Interviewer: The target is a bacterial type II toxin-antitoxin system toxin of the RelE/ParE family, with this sequence: MKLVFSPVAIEDLQRLYIFISERNPSSLKKAAKRLRQAFEILKEHPLIGYELDHLTGIRELLVPFGKGNYVIRYRAEKKRVSIAHLWHSREDREAKEA

The starting binder is a nanobody, numbered sequentially along its chain: QVQLVESGGGLVQAGGSLRLSCTASGRTSDIFIMAWFRQAPGKERDRVSAIIIISDTTWYHDSVKGRFTISRDNAKNTVYLQMNSLKPEDTAVYYCAAGVFFVPRDPSEYDYWGQGTQVTVSS

The predicted pose of the binder on its target:
Amino acid sequence: MKLVFSPVAIEDLQRLYIFISERNPSSLKKAAKRLRQAFEILKEHPLIGYELDHLTGIRELLVPFGKGNYVIRYRAEKKRVSIAHLWHSREDREAKEA
Amino acid sequence: QVQLVESGGGLVQAGGSLRLSCTASGRTSDIFIMAWFRQAPGKERDRVSAIIIISDTTWYHDSVKGRFTISRDNAKNTVYLQMNSLKPEDTAVYYCAAGVFFVPRDPSEYDYWGQGTQVTVSS
């Protein structure tokens, strides 16, 4: 299964780097590894996440890390998994849900 | 530990083409993003292009869009930069870089660097 990042998801990855760097820079390597593993799981098991909206096909995968979760919002399509948004549950997300 | 080795630099006339290669060895499974940077004399090191390994998502600096193409060979742990329609202002030392973190933009955020390869574009 092919993995695709939206432009917003690319910005979310940059923001996550900054968020982790400011709070616990020593965990950056572990955080990156956990996210890579989650993306590999989505490529092999696209329907593993919870379906948030049947009409849009948006799903959500929670990935435990630290005192919260990474949240990966994505769509499972016929030939690809499209990552729409991602963040850590301890972030402020209001500005990013446009 | 990751090692990066660049090759393919050299002297080329304006309008010409050159292909750079960067081969990664060691713990390459930890690499999330690979990028090409360039540094001209008296200038800062700027990111030219990047590729996210798991998705092949690419990025290009505006000054090279349509002329440069980043690609990779999964089996060889090698990233390429195809440089077409070269201009004298493309003259620089080109560096390969790898990041194990998300999507770093700043040079200080990349974890591994090659030694660089000179590209000189003459008129």

Where do they meet?

Designer: Every structure and outcome here is computed, and none is measured. The site spans target helices carrying L13, Y17, R36 and F39, and a strand carrying L3 and F5. The binder's CDR1 reaches R36 and F39, CDR2 lies by the strand, and CDR3 covers the area around Y17.

Interviewer: How does binding shift, if at all, with the binder mutation E109K?

Designer: It is predicted to shift upward. This CDR3 position rests against target Y17 as either glutamate or lysine, and binder V103 now touches Y17 too. The reversed charge may help the loop settle, though no new salt bridge to the target appears. This candidate becomes the current lead.

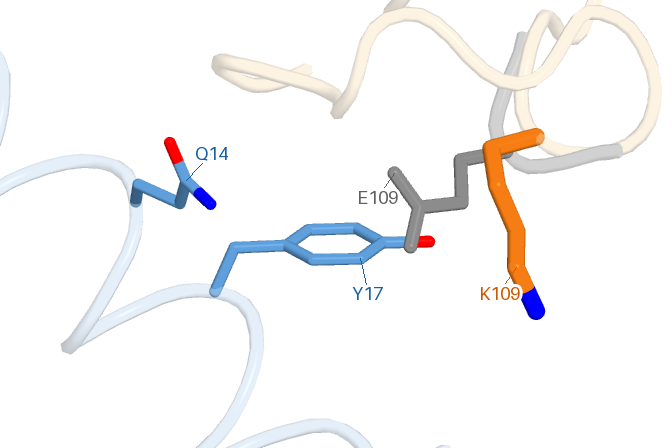
E109K beside target Q14 and Y17, with the old side chain gray, the new one orange and target residues blue. These views use one predicted model apiece and draw its polar contacts as dashes; a bond that most other predictions lack is treated as absent in the text.

Interviewer: Is I54T favourable or unfavourable for binding?

Designer: Strongly unfavourable, by prediction. In CDR2, I54 lies against target F5, F39, E40 and K43, while the threonine version has no reliable placement. A smaller, polar side chain probably covers those aromatic rings poorly. I54 stays.

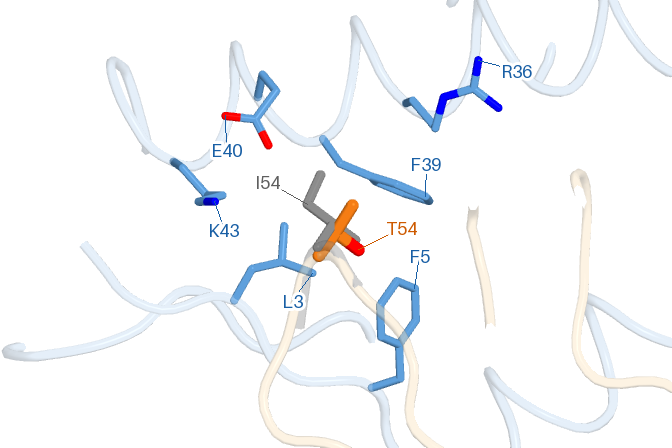
I54T with target L3, F5, R36, F39, E40 and K43.

Interviewer: Do I54L and T57K together make the binder stick better?

Designer: No, predicted binding is much worse, and the complex becomes uncertain. Leucine branches differently from isoleucine and may fit less well by target F5 and F39. Lysine puts a long, charged chain where CDR2's T57 only grazes target F5 and I10. Either could be responsible, and neither is kept.

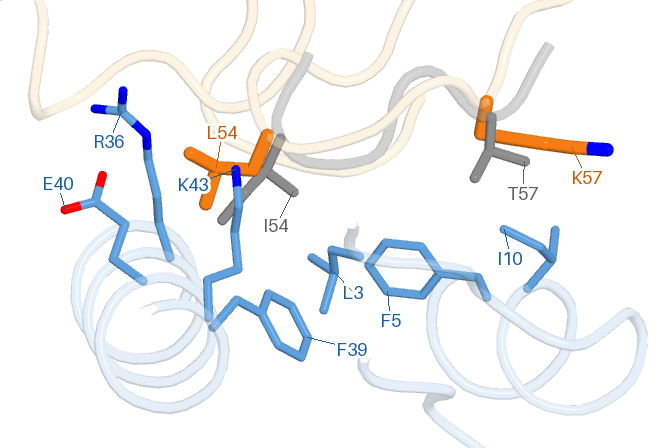
I54L and T57K with target L3, F5, I10, R36, F39, E40 and K43.

Interviewer: Would V103W bind more weakly than the current lead, or more strongly?

Designer: More weakly, the prediction says. The CDR3 valine touches target Y17, but tryptophan finds no lasting contact, and neighbouring binder F102 loses target Q14. The large ring may disturb the loop, so valine remains.

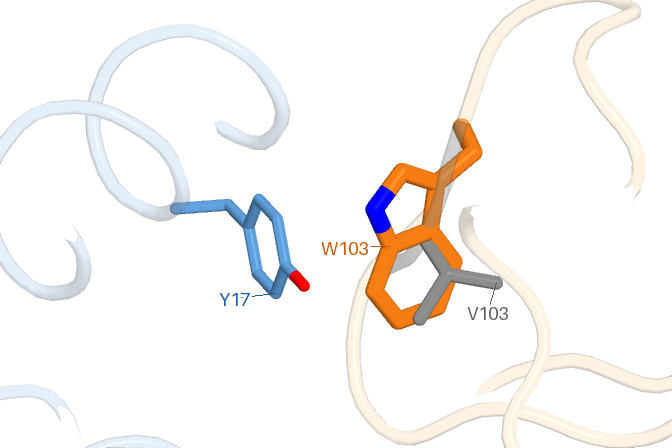
V103W beside target Y17.

Interviewer: Which way does I52K move binding?

Designer: Sharply downward, as modelled. I52 in CDR2 sits against target F5, and with lysine the binder cannot be placed with confidence. Burying a charge on a hydrophobic surface is costly, which may explain the rejection.

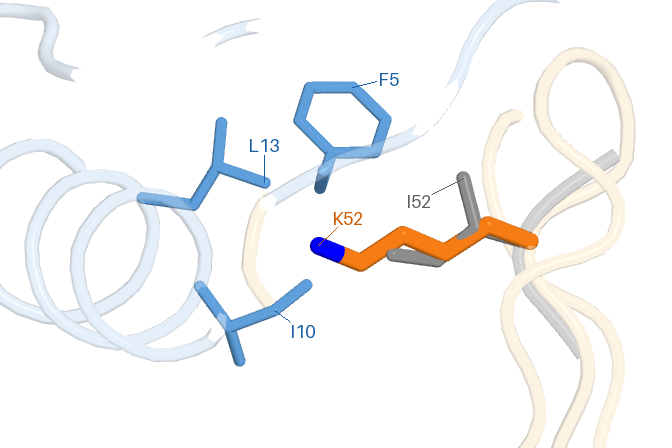
I52K laid onto the earlier design's pose, with target F5, I10 and L13.

Interviewer: Does I33A count as favourable or unfavourable?

Designer: Favourable, as computed. Neither residue at this CDR1 position holds a contact with the target, but the surroundings change. Binder F32 gains target F5, F101 gains target A31, and F102 trades target I10 for Y17, which V103 releases. Trimming the side chain perhaps lets the loops reseat their aromatic rings. A33 joins K109 in the current lead.

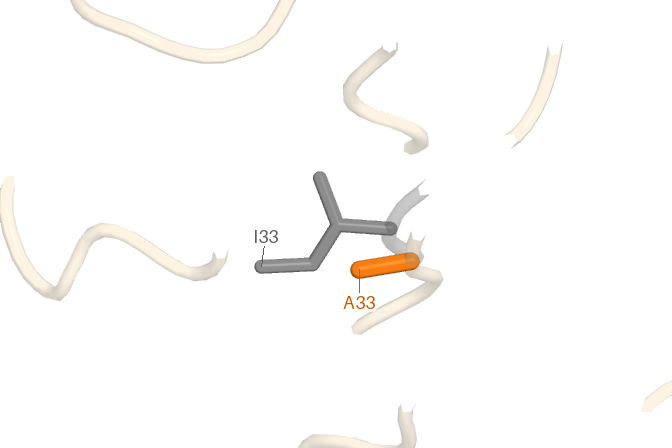
I33A, with no target residue close enough to be drawn.

Interviewer: Does the pair S55A and D56I improve the binder's grip?

Designer: Yes, it is predicted to improve binding. In CDR2, alanine keeps serine's contacts with target L3 and F5. Position 56 gives up a salt bridge with target K2; isoleucine instead lies along K2 and V4 and forms a backbone-to-backbone hydrogen bond with L3. Isoleucine suits an extended backbone, so the loop may pair better with the target strand. The credit cannot be divided, and both mutations enter the current lead.

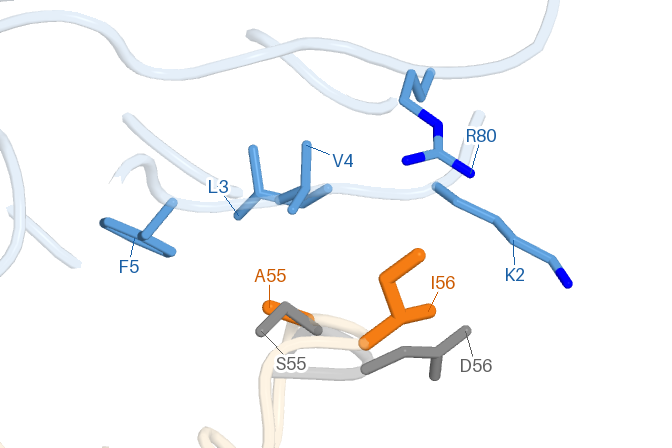
D56I and S55A with target K2, L3, V4, F5 and R80.

Interviewer: Would D30W with I52W be weaker or stronger?

Designer: Far weaker in the prediction. D30 in CDR1 has a salt bridge and a backbone hydrogen bond to target R36; tryptophan loses both and leans on target K29. W52 keeps target F5 and adds I10, but binder W59 loses I10 and I54 loses target L3. CDR1 rearranges too: T28 and I31 replace S29 in bonding to R36, and S29 meets target K33. Either bulky ring could be displacing the loops, and both are dropped.

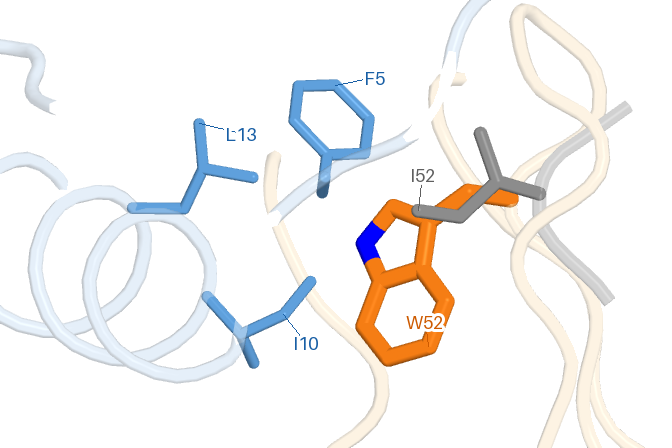
I52W with target F5, I10 and L13.

Interviewer: How does binding shift with D30E and F102W?

Designer: It is expected to fall steeply. Glutamate keeps the backbone bond to target R36, but its longer side chain pairs with target K29 instead. In CDR3, tryptophan touches the same target L13, Q14 and Y17 as phenylalanine. The redirected salt bridge is a plausible cause, though the larger ring may contribute. The current lead stands.

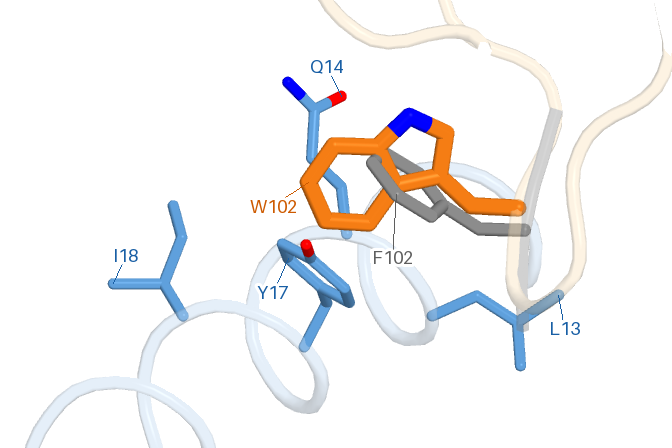
F102W with target L13, Q14, Y17 and I18.

Interviewer: Is F102R favourable or unfavourable?

Designer: Very unfavourable in the model, with no dependable binding arrangement. The phenyl ring lies against target L13, Q14 and Y17, and a flexible, charged arginine is probably a poor cover for that largely hydrophobic patch. F102 is retained.

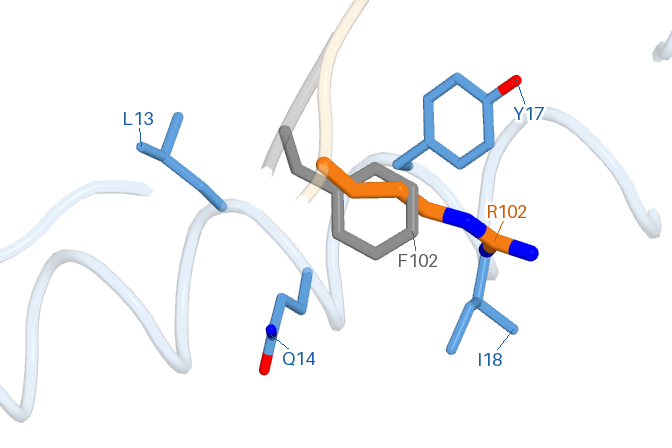
F102R with target L13, Q14, Y17 and I18.

Interviewer: Does A55N make it stick better?

Designer: No, it makes predicted binding much worse and leaves the docking unresolved. A55 fits against target L3 and F5, as serine did. Asparagine may be too large there, with an amide that is hard to satisfy among nonpolar neighbours. Alanine stays.

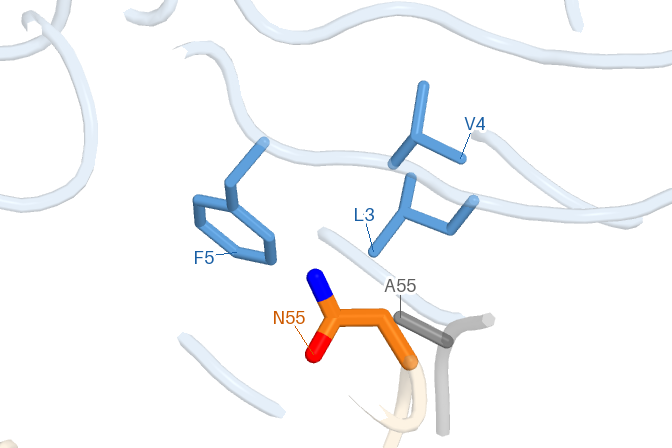
A55N with target L3, V4 and F5.

Interviewer: Would I54P bind more weakly or more strongly?

Designer: Much more weakly, by prediction. In the current lead, I54 touches target L3 and F39, and its backbone bonds to K43. Proline keeps only F39. Binder T57 gains side contact with target F5, but S29 loses its bond to target R36, D30 its salt bridge, and W59 its contact with target I10. The rigid ring probably reshapes CDR2 and shifts the whole binder. It is set aside.

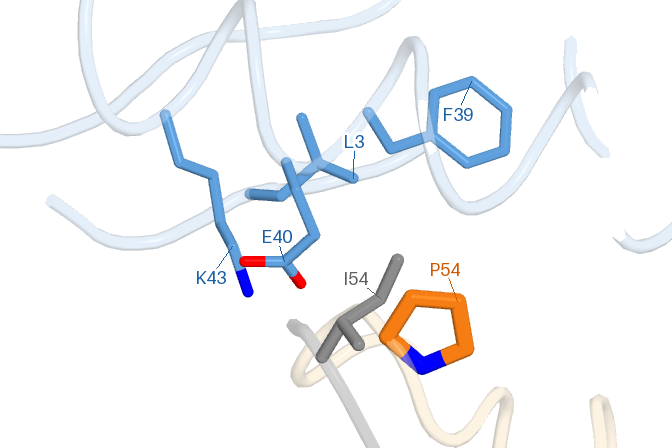
I54P with target L3, F39, E40 and K43.

Interviewer: What shift comes with Y112E?

Designer: A downward one, as computed. This CDR3 tyrosine only brushes target K29, and glutamate forms no stable contact despite its complementary charge. The contacts explain little; the ring might support the loop itself. Y112 remains.

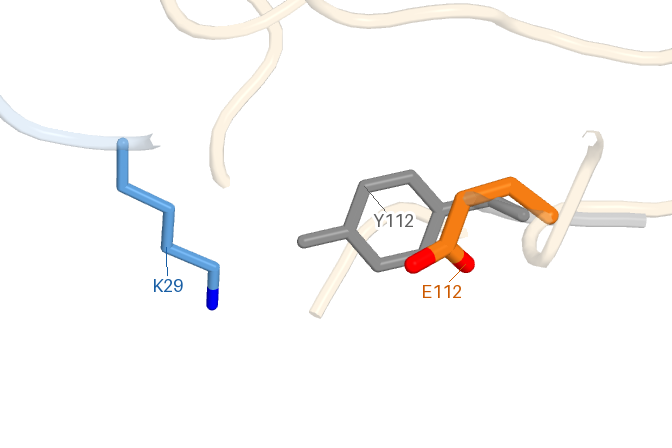
Y112E beside target K29.

Interviewer: Are A55Y and T57N together favourable or unfavourable?

Designer: Highly unfavourable in the prediction, with no trustworthy pose. Tyrosine brings a large ring to alanine's spot by target L3 and F5, while asparagine replaces a threonine that hydrogen-bonds to the F5 backbone. Crowding would fit the A55N result, but either mutation could contribute. Neither carries forward.

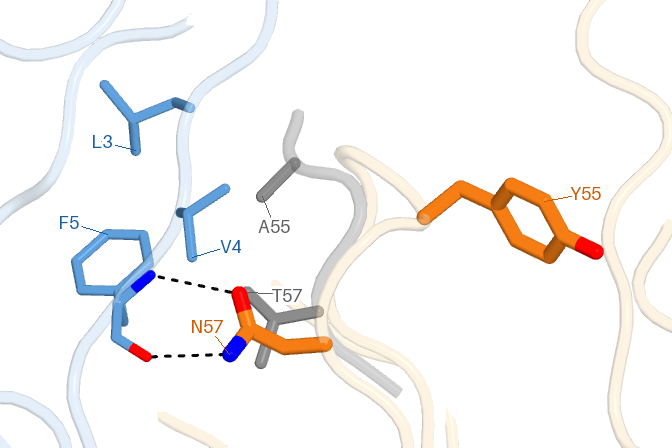
T57N and A55Y with target L3, V4 and F5.

Interviewer: Does V100A improve binding?

Designer: No, modelled binding is far worse. This CDR3 position keeps its backbone bond to target R36, and binder I54 even gains target E40, so the contacts do not account for the drop. Valine may brace the loop that presents F101 and F102, and it is kept.

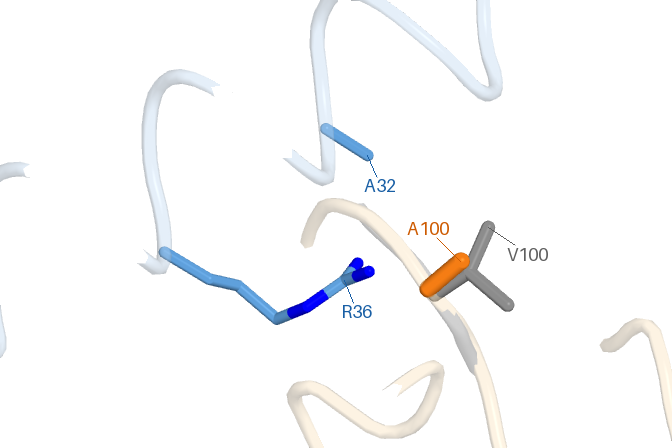
V100A with target A32 and R36.

Interviewer: Would D30R be weaker or stronger than the current lead?

Designer: Predicted to be far weaker. The backbone bond to target R36 survives, but the salt bridge goes, and binder W59 loses target I10. Arginine brings positive charge to an already positive area. Tryptophan and glutamate also gave up that salt bridge, which suggests that aspartate's charge and length both matter. D30 stays.

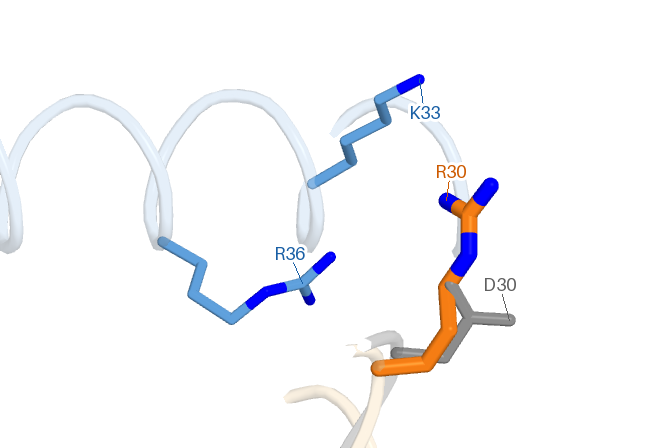
D30R with target K33 and R36.

Interviewer: How does binding respond to S29Y?

Designer: It shifts far downward in the prediction. S29 in CDR1 makes a backbone hydrogen bond to target R36, whereas tyrosine scarcely reaches that residue. The large ring may pull the backbone out of position, so serine is retained.

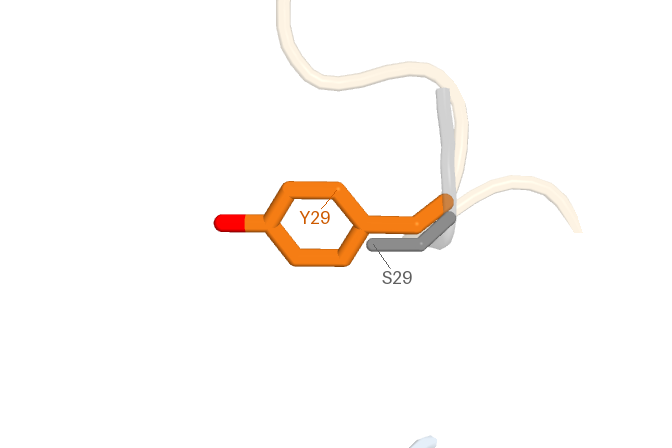
S29Y, with no target residue close enough to be drawn.

Interviewer: Which design is best overall?

Designer: The one carrying I33A, S55A, D56I and E109K. It has a confidently modelled interface and is predicted to bind far better than the start. Its sequence is: QVQLVESGGGLVQAGGSLRLSCTASGRTSDIFAMAWFRQAPGKERDRVSAIIIIAITTWYHDSVKGRFTISRDNAKNTVYLQMNSLKPEDTAVYYCAAGVFFVPRDPSKYDYWGQGTQVTVSS

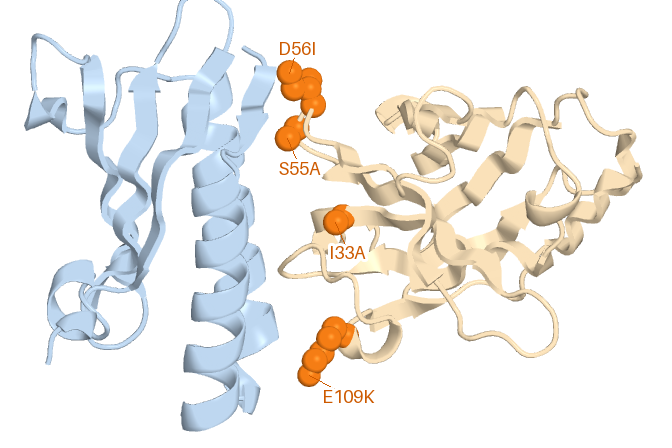
The whole final complex, with the target pale blue, the binder pale orange and side chains that differ from the start as orange spheres.

Interviewer: What does this target want from a binder?

Designer: The predictions favour aromatic cover on the helices. Binder F101 spreads across the target surface that includes L13, L16, Y17, I20, L28 and L35, F102 sits by L13, Q14 and Y17, and F32 spans F5, L13, R36 and F39.

Along the target strand, they favour a snug, mostly nonpolar CDR2: isoleucine at 52 and 54, a small residue at 55, and I56 and T57 bonding to the target backbone, with W59 against target I10. At target R36, they favour a short acidic side chain at binder position 30, supported by backbone bonds from S29, D30 and V100. Around these contacts, they prefer alanine at 33, lysine at 109, valine at 100 and 103, and tyrosine at 112.

They argue against positive charge at binder positions 30, 52 and 102, threonine or proline at 54, and larger side chains at 29, 55 and 103.